# Tuning a nanobody against a bacterial multi-ubiquitin domain protein

The surface covered by this nanobody was a patch of beta strands and neighboring loops on a bacterial multi-ubiquitin domain-containing protein. It offered proline and aromatic rings to lean against, with lysine and asparagine side chains alongside.

Target sequence: MSNEHAKNGNDFTPIIIDNKPYKAPKSPMTGSELRALAVPPIASDYELWLEMPGDDDDKIADNQAVELKPGMHFYSVLGQINPGASDGTL

Starting nanobody (VHH): QVQLQESGGGLVQAGGSLRLSCAVSGSFSSIAMSGWYRQAPGKQREFVASIFDDGDTSYRDSVKGRFTISRDNAKNTVYLQMNSLKPEDTAVYYCNALPKLSDDSLPMDLYWGQGTQVTVSS

Structure prediction before any mutation:
Amino acid sequence: MSNEHAKNGNDFTPIIIDNKPYKAPKSPMTGSELRALAVPPIASDYELWLEMPGDDDDKIADNQAVELKPGMHFYSVLGQINPGASDGTL
Amino acid sequence: QVQLQESGGGLVQAGGSLRLSCAVSGSFSSIAMSGWYRQAPGKQREFVASIFDDGDTSYRDSVKGRFTISRDNAKNTVYLQMNSLKPEDTAVYYCNALPKLSDDSLPMDLYWGQGTQVTVSS
């Protein structure tokens, strides 16, 4: 068993949620897992979004698996009242 | 108001070494996380290395064992030591930082430098 991982850093994916950095312990992670990783955890009345430079941002559903890449920037936004229409998570 | 300035790029032969510096200046108390990214022509910007305020680091697999990220808190400077350089490492290298105004972990926006060119010749 090689010890190179301890010298060259830890096995996590560095991500940003609400301008705070986090060490994601696995990939992929679901929206629910990302909400729980945040401190404090992101409450259910907030939407979770992934910033997409040069493109429309993606809303992340609770059960949606996200393949994490280092430097991904997530943010939360207080949700709006929805009259039963999808928020783009079909 | 935070500014990042990279330095230390240049032309180097394969197998050589370079040390990049990223000086962080402005109004902040500490840096919660900083990192290095790179972008080759016609390609997307890709992660190279990151360092957290507790000293934990993470690296792109292709640079593990060759590159080392570190910081000097007295100088508010983040370093990338690049050893055993390969032509595939040729890119513009950008640093970024996520500064904090206080120990309460209320981070500011993510800031980026303007980039420094690294060219590795075979």
């Amino acid at each position: 068993m090689s010890n190179e991982h301890a010298k060259n850093g830890n096995d996590f994916t560095p991500i940003i949620i609400d301008n705070k950095p986090y060490k994601a312990p696995k990939s992929p992670m679901t929206g629910s897992e990302l909400r729980a990783l945040a401190v404090p955890p992101i409450a259910s009345d907030y939407e979770l979004w992934l910033e997409m430079p040069g493109d429309d941002d993606d809303k992340i559903a609770d059960n949606q698996a996200v393949e994490l890449k280092p430097g991904m920037h997530f943010y939360s936004v207080l949700g709006q009242i929805n009259p039963g229409a999808s928020d783009g998570t079909l | 108001q935070v500014q990042l300035q990279e330095s230390g790029g240049g032309l180097v032969q394969a197998g050589g070494s370079l040390r990049l510096s990223c000086a962080v200046s402005g109004s902040f108390s500490s840096i919660a996380m900083s990192g290095w990214y790179r972008q080759a022509p016609g390609k997307q910007r890709e992660f190279v290395a990151s360092i957290f305020d507790d000293g934990d680091t993470s690296y792109r697999d292709s640079v593990k064992g060759r590159f080392t990220i570190s910081r000097d808190n007295a100088k508010n400077t983040v370093y990338l030591q690049m050893n055993s350089l390969k032509p595939e490492d040729t890119a513009v290298y950008y640093c970024n930082a996520l500064p904090k105004l206080s120990d309460d972990s209320l981070p500011m926006d993510l800031y980026w430098g303007q980039g420094t060119q690294v060219t590795v010749s075979s």

Residues are numbered sequentially along each chain, not by an antibody scheme. At the start, the binder's CDR2 lay over target Phe12, Pro14 and Pro21 through Lys23. CDR1 and CDR3 met target Ile16 and Pro21, with CDR3 also touching Asn19, while the framework reached target Pro14 and Pro70.

All structures and binding outcomes here were computed, not measured. A script chose the substitutions, building each variant on the best design so far, called the incumbent.

## 1. L110T

Binder Leu110, in CDR3, rested against target Ile16. Replacing it with threonine improved the modelled interface, and this variant became the incumbent. The smaller, more polar side chain only grazed Ile16, so the contacts did not explain the gain.

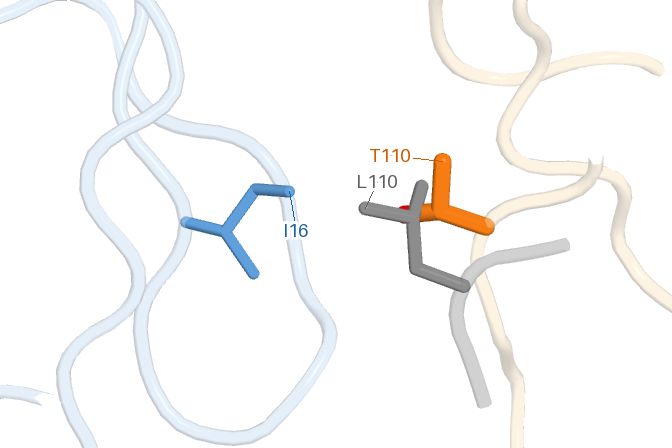
L110T beside target Ile16, with the old side chain in gray, the new one in orange and the target in blue. These views use one predicted model apiece and draw its polar contacts as dashes; the text follows the consensus of the predictions, so the two can differ.

## 2. S58F, L98V and M108Y

In the binder's CDR2, Ser58 touched target Phe12 and Pro14 and hydrogen-bonded to the Phe12 backbone. In CDR3, Leu98 met target Lys20 and Pro21, and Met108 met target Asn19. Together, the three substitutions were expected to enhance affinity, and all were carried forward.

Phe58 gave up the hydrogen bond but spread across target Phe12, Thr13, Pro14 and Pro70. Tyr108 covered target Asn19, Lys20 and Pro21, while Val98 kept only Pro21. Elsewhere, binder Met33 lost target Ile16 and binder Tyr59 lost target Asn8. Aromatic faces sit well against prolines, which may have helped, though no substitution could be credited alone.

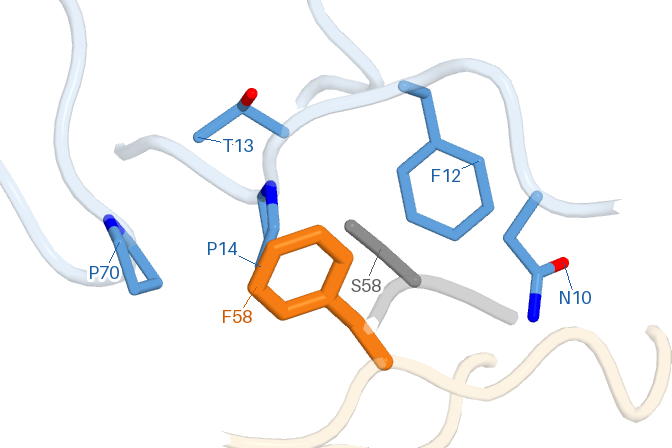
S58F with target Asn10, Phe12, Thr13, Pro14 and Pro70.

## 3. L106D

Leu106, in CDR3, had no stable contact with the target. With aspartate there, predicted affinity was essentially unchanged, and the incumbent stayed. The aspartate found no partner either, probably explaining why such different chemistry mattered so little.

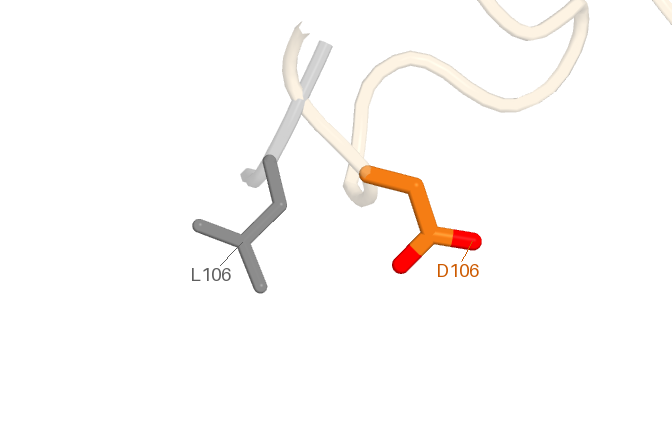
L106D, with the old binder laid onto the new pose and no target residue near enough to draw.

## 4. D109N

Binder Asp109, also in CDR3, only brushed target Asn19. Exchanging its acid for an amide left the modelled interface about as good as before, and the substitution was not kept. Asn109 made the same glancing contact, suggesting that the charge contributed little.

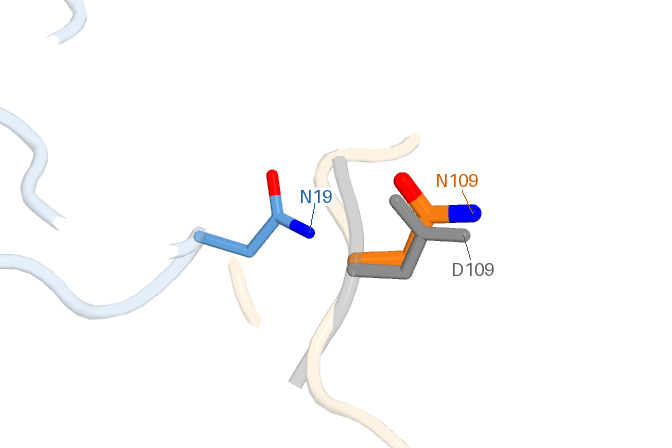
D109N beside target Asn19.

## 5. M33L, F58A and S105T

This variant altered each binder CDR: Met33 lay against target Pro21, Phe58 spanned target Phe12, Thr13, Pro14 and Pro70, and Ser105 had no lasting contact. It was expected to be a much weaker binder and was set aside.

Leu33 retained target Pro21 and Thr105 remained unengaged, but Ala58 no longer reached target Thr13 or Pro70. Loss of the ring was the likeliest cause, although it was not tested separately here.

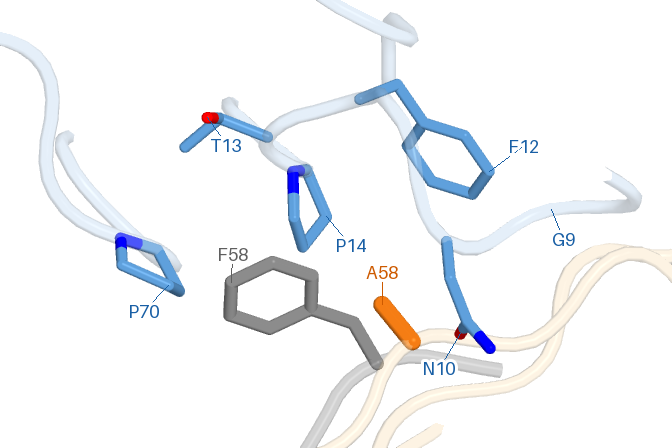
F58A with target Gly9, Asn10, Phe12, Thr13, Pro14 and Pro70.

## 6. Y108V and D109N

In CDR3, Tyr108 lay along target Asn19, Lys20 and Pro21, while its neighbor Asp109 skimmed Asn19. With both substituted, the modelled interface deteriorated sharply, and the incumbent held.

Val108 and Asn109 each made only faint contact with target Asn19. Since D109N alone had been neutral, the damage pointed to Y108V. A short, branched valine apparently could not span the stretch that tyrosine covered.

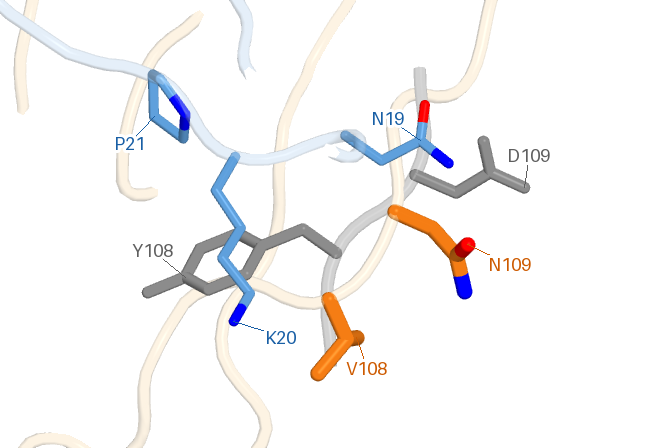
Y108V and D109N with target Asn19, Lys20 and Pro21.

## 7. D54T and Y108K

Asp54 in CDR2 formed a salt bridge with target Lys23, and binder Tyr108 covered target Asn19 through Pro21. Substituting threonine and lysine was expected to reduce affinity greatly, so neither was kept.

The nanobody settled into a different pose, with Lys108 against target Glu51 and Pro53, and Thr54 just reaching target Asn19 and Pro21. Removing a charge pair and an aromatic contact together may have left too little to favor the original placement.

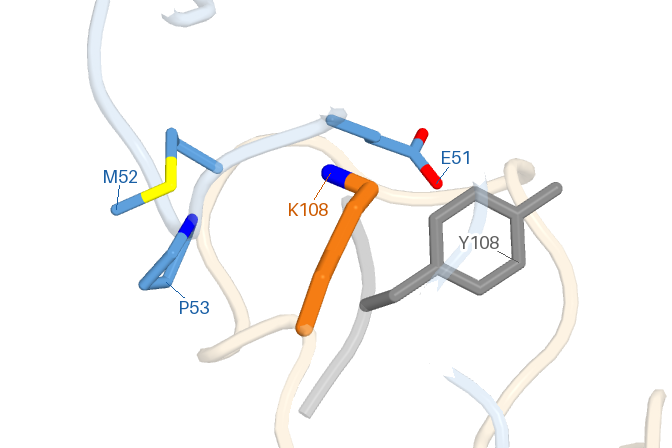
Y108K with target Glu51, Met52 and Pro53, the old binder laid onto the new pose.

## 8. F58I

Binder Phe58, whose ring touched target Phe12, Thr13, Pro14 and Pro70, was changed alone to isoleucine. The modelled interface deteriorated severely, and phenylalanine stayed.

Like alanine before it, Ile58 held target Phe12 and Pro14 but missed Thr13 and Pro70. Being hydrophobic was evidently insufficient: this position seemed to need the reach and flat face of a ring.

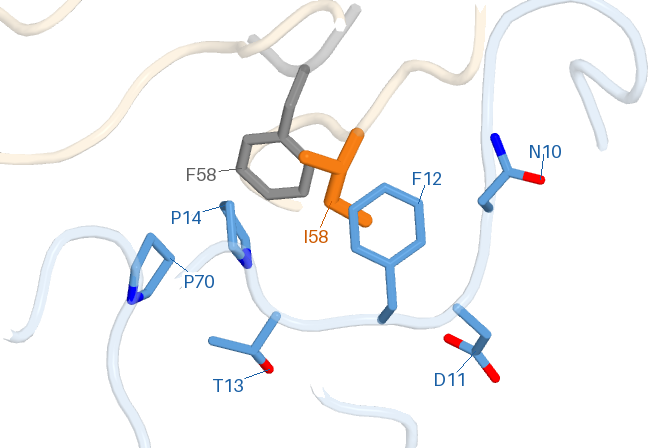
F58I with target Asn10, Asp11, Phe12, Thr13, Pro14 and Pro70.

## 9. F52Q, D56E and Y108L

Phe52 in CDR2 sat among target Phe12, Pro14, Pro21, Tyr22 and Lys23. Binder Asp56 touched target Phe12 and paired with Lys23, and binder Tyr108 covered target Asn19 through Pro21. The triple variant was expected to be a far weaker binder and was dropped.

It could not be placed reliably on the target, so its contacts were unknown. Losing two aromatic rings, one from the middle of the interface, was a plausible cause.

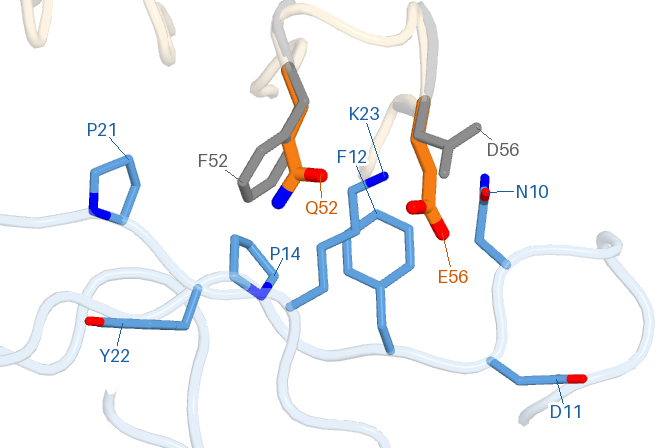
F52Q and D56E, laid onto the earlier design's pose, with target Asn10, Asp11, Phe12, Pro14, Pro21, Tyr22 and Lys23.

## 10. F58Y and V98R

Binder Phe58 covered target Phe12 through Pro14 plus Pro70, and binder Val98 touched target Pro21. Adding a hydroxyl to the first and making the second arginine was expected to reduce affinity substantially. The incumbent remained.

Tyr58 preserved the ring's contacts and added target Asn10. Arg98 touched target Ile16 instead of Pro21, and binder Tyr108 lost target Asn19. A long, charged side chain may have disturbed CDR3, though a cost from the hydroxyl could not be excluded.

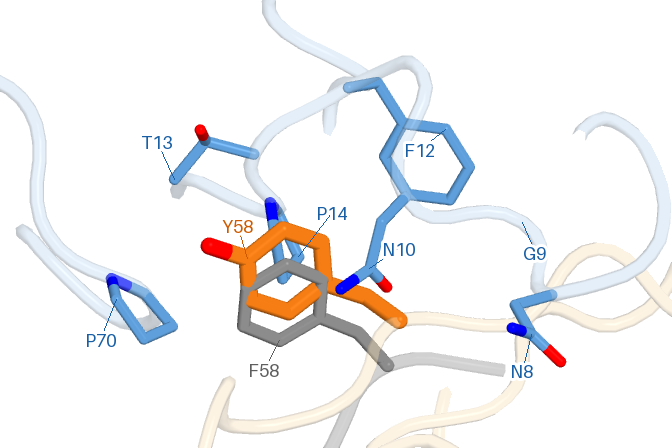
F58Y with target Asn8, Gly9, Asn10, Phe12, Thr13, Pro14 and Pro70.

## 11. T57P and P99V

Thr57 in CDR2 lightly touched target Asn10 and Phe12, while Pro99 in CDR3 had no consistent partner. With these two substitutions the modelled interface improved, giving a new incumbent.

Pro57 rested on target Gly9 and made a backbone-to-backbone hydrogen bond with Asn10. That target asparagine also gained a hydrogen bond from the backbone of binder Tyr59 and a contact with framework Lys64. Proline may have steadied CDR2 against this loop, but Val99 could also have helped indirectly by changing the shape of CDR3.

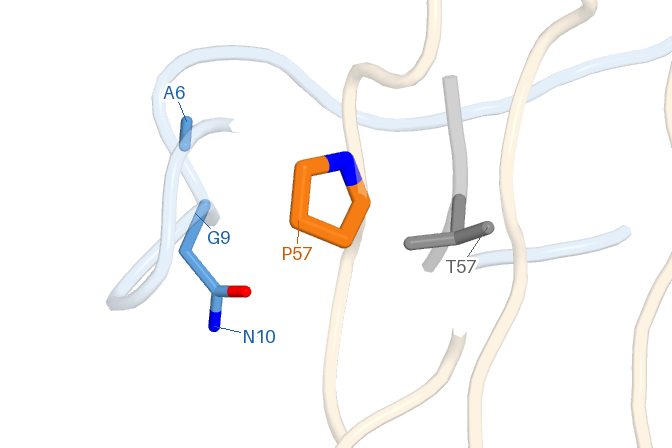
T57P with target Ala6, Gly9 and Asn10.

## 12. D109A

In the new incumbent, binder Asp109 had no persistent target contact. Trimming it to alanine made no appreciable difference to predicted affinity, and aspartate was retained. Ala109 was equally unengaged, again suggesting that this side chain did little at the interface.

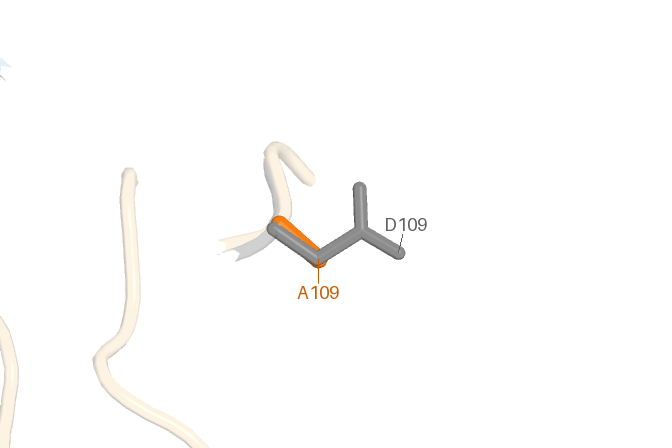
D109A, with no target residue close enough to show.

## 13. P57T and L106D

Binder Pro57, which touched target Gly9 and hydrogen-bonded to Asn10, reverted to threonine, while the unengaged binder Leu106 became aspartate. The variant was expected to bind about as well as the incumbent, which stayed in place.

Thr57 only skimmed target Asn10 and Phe12, and Asp106 grazed target Lys20. Since L106D had been neutral earlier, Pro57 appeared dispensable despite its attractive contacts. P99V may therefore have contributed to the gain in variant 11.

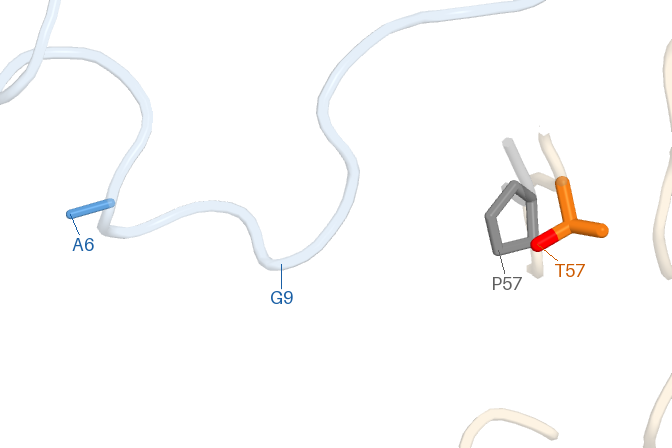
P57T with target Ala6 and Gly9.

## 14. F52W, P57R and F58W

All three substitutions fell in CDR2. Phe52 sat among target Phe12, Pro14 and Pro21 through Lys23; Pro57 met target Gly9 and Asn10; and Phe58 now touched target Asn10 alongside its earlier partners. The modelled interface deteriorated, and the variant was discarded.

Trp52 kept the same partners, but Trp58 lost target Asn10 and Thr13, and Arg57 merely brushed target Phe12. In the framework, Phe47 gained target Pro14 and Gly71 while Lys64 lost target Asn10. The bulkier side chains may have shifted the fit, with no single one clearly responsible.

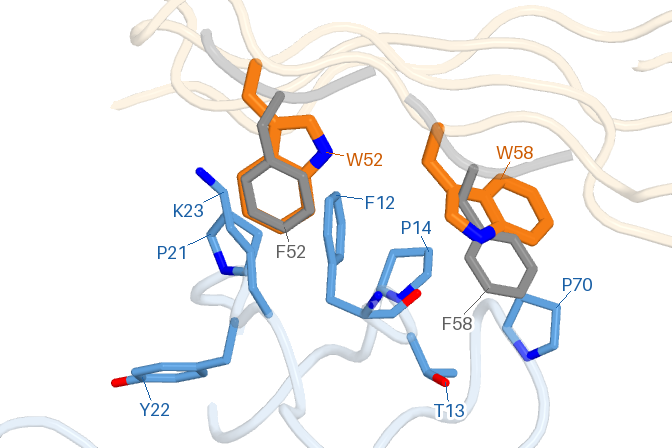
F52W and F58W with target Phe12, Thr13, Pro14, Pro21, Tyr22, Lys23 and Pro70.

## 15. G55R, F58N and Y108I

Gly55 in CDR2 had no regular target contact. Binder Phe58 covered target Asn10, Phe12 through Pro14 and Pro70, and binder Tyr108 lay along target Asn19 through Pro21. Changing all three was expected to reduce affinity steeply, and the incumbent stood.

No trustworthy pose emerged. Removing both rings was a likely reason, given the earlier losses at those positions, while the effect of Arg55 remained unknown.

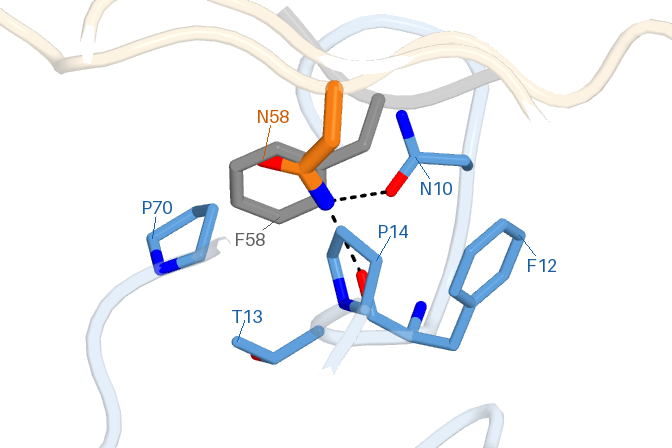
F58N with target Asn10, Phe12, Thr13, Pro14 and Pro70.

## 16. P57E, F58Y and Y108V

Binder Pro57 met target Gly9 and Asn10, Phe58 covered the patch around target Pro14, and Tyr108 spanned target Asn19 through Pro21. With glutamate, tyrosine and valine in their places, the variant was expected to be a much weaker binder and was not adopted.

Its placement was too uncertain to assign contacts. Y108V was a natural suspect after variant 6, although both variants carrying F58Y had also fared poorly.

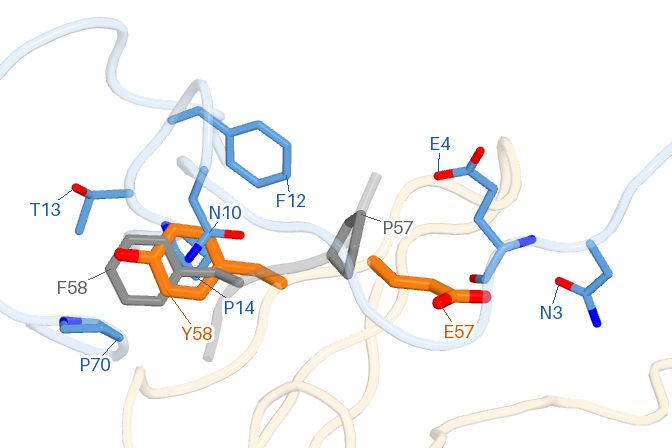
F58Y and P57E with target Asn3, Glu4, Asn10, Phe12, Thr13, Pro14 and Pro70.

## 17. D54L

Binder Asp54, a salt-bridge partner of target Lys23, became an uncharged leucine. This single substitution was expected to reduce affinity, so aspartate stayed.

Leu54 found no lasting contact, and binder Pro57 lost both its contact with target Gly9 and its hydrogen bond to Asn10. The charge pair probably helped to position CDR2 as well as providing direct attraction.

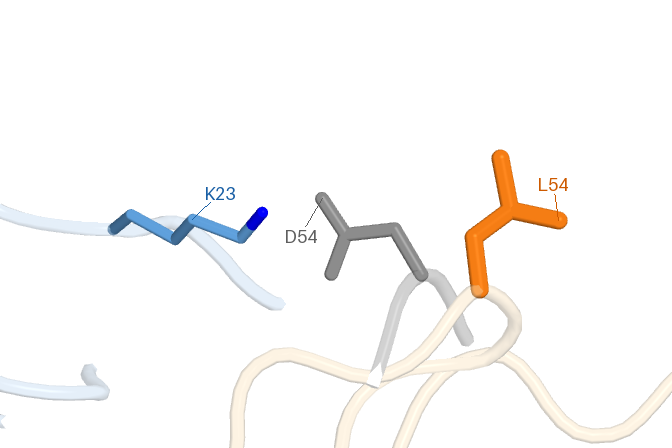
D54L beside target Lys23.

## 18. A32E, D56S and Y108L

Ala32 in CDR1 touched target Pro21, binder Asp56 lay against target Phe12 and formed a salt bridge with Lys23, and binder Tyr108 covered target Asn19 through Pro21. With all three replaced, the modelled interface deteriorated, and the incumbent was kept.

Glu32 still met target Pro21. Ser56 retained target Phe12 but offered Lys23 a hydrogen bond in place of the salt bridge, and Leu108 reached only target Asn19. Binder Pro57 also lost its hydrogen bond to target Asn10. Weaker charge pairing and reduced coverage could both have contributed.

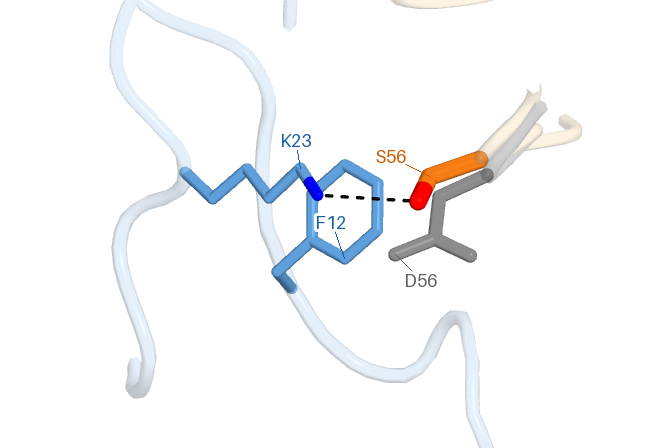
D56S with target Phe12 and Lys23.

## The final design

The best design overall was variant 11, carrying T57P, S58F, L98V, P99V, M108Y and L110T. It was expected to be a far stronger binder than the starting nanobody, though its interface was predicted with only moderate confidence.

Final sequence: QVQLQESGGGLVQAGGSLRLSCAVSGSFSSIAMSGWYRQAPGKQREFVASIFDDGDPFYRDSVKGRFTISRDNAKNTVYLQMNSLKPEDTAVYYCNAVVKLSDDSLPYDTYWGQGTQVTVSS

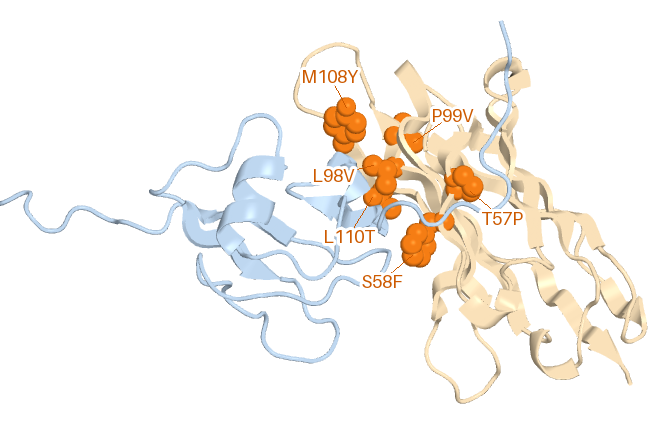
The whole final complex, with the target in pale blue, the binder in pale orange and the side chains that differ from the start as orange spheres.

## What this target wants from a binder

The predictions favored aromatic rings laid over the target's prolines. Binder Phe52 occupied the middle, between target Pro14 and Pro21, though it was never varied alone. Binder Phe58 extended across target Phe12, Thr13 and Pro14 to Pro70, and binder Tyr108 covered target Asn19 through Pro21. The binder's nonpolar Ala32, Met33 and Val98 completed the setting around target Pro21.

They also favored acidic side chains facing target Lys23, with direct evidence for binder Asp54 and more tentative support for Asp56. Binder Pro57, Tyr59 and Lys64 engaged the target loop from Asn8 to Asn10, although threonine appeared to serve about as well at 57. Threonine was preferred to leucine at binder position 110, while 106 and 109 tolerated the substitutions tried.

The changes to avoid, on these predictions, were replacing the rings at binder positions 58 and 108 with nonaromatic side chains and removing the charge at 54. Extra bulk was no sure remedy: variants with tryptophans at 52 and 58, or arginine at 98, were also expected to bind more weakly, though those substitutions were only tried in combination.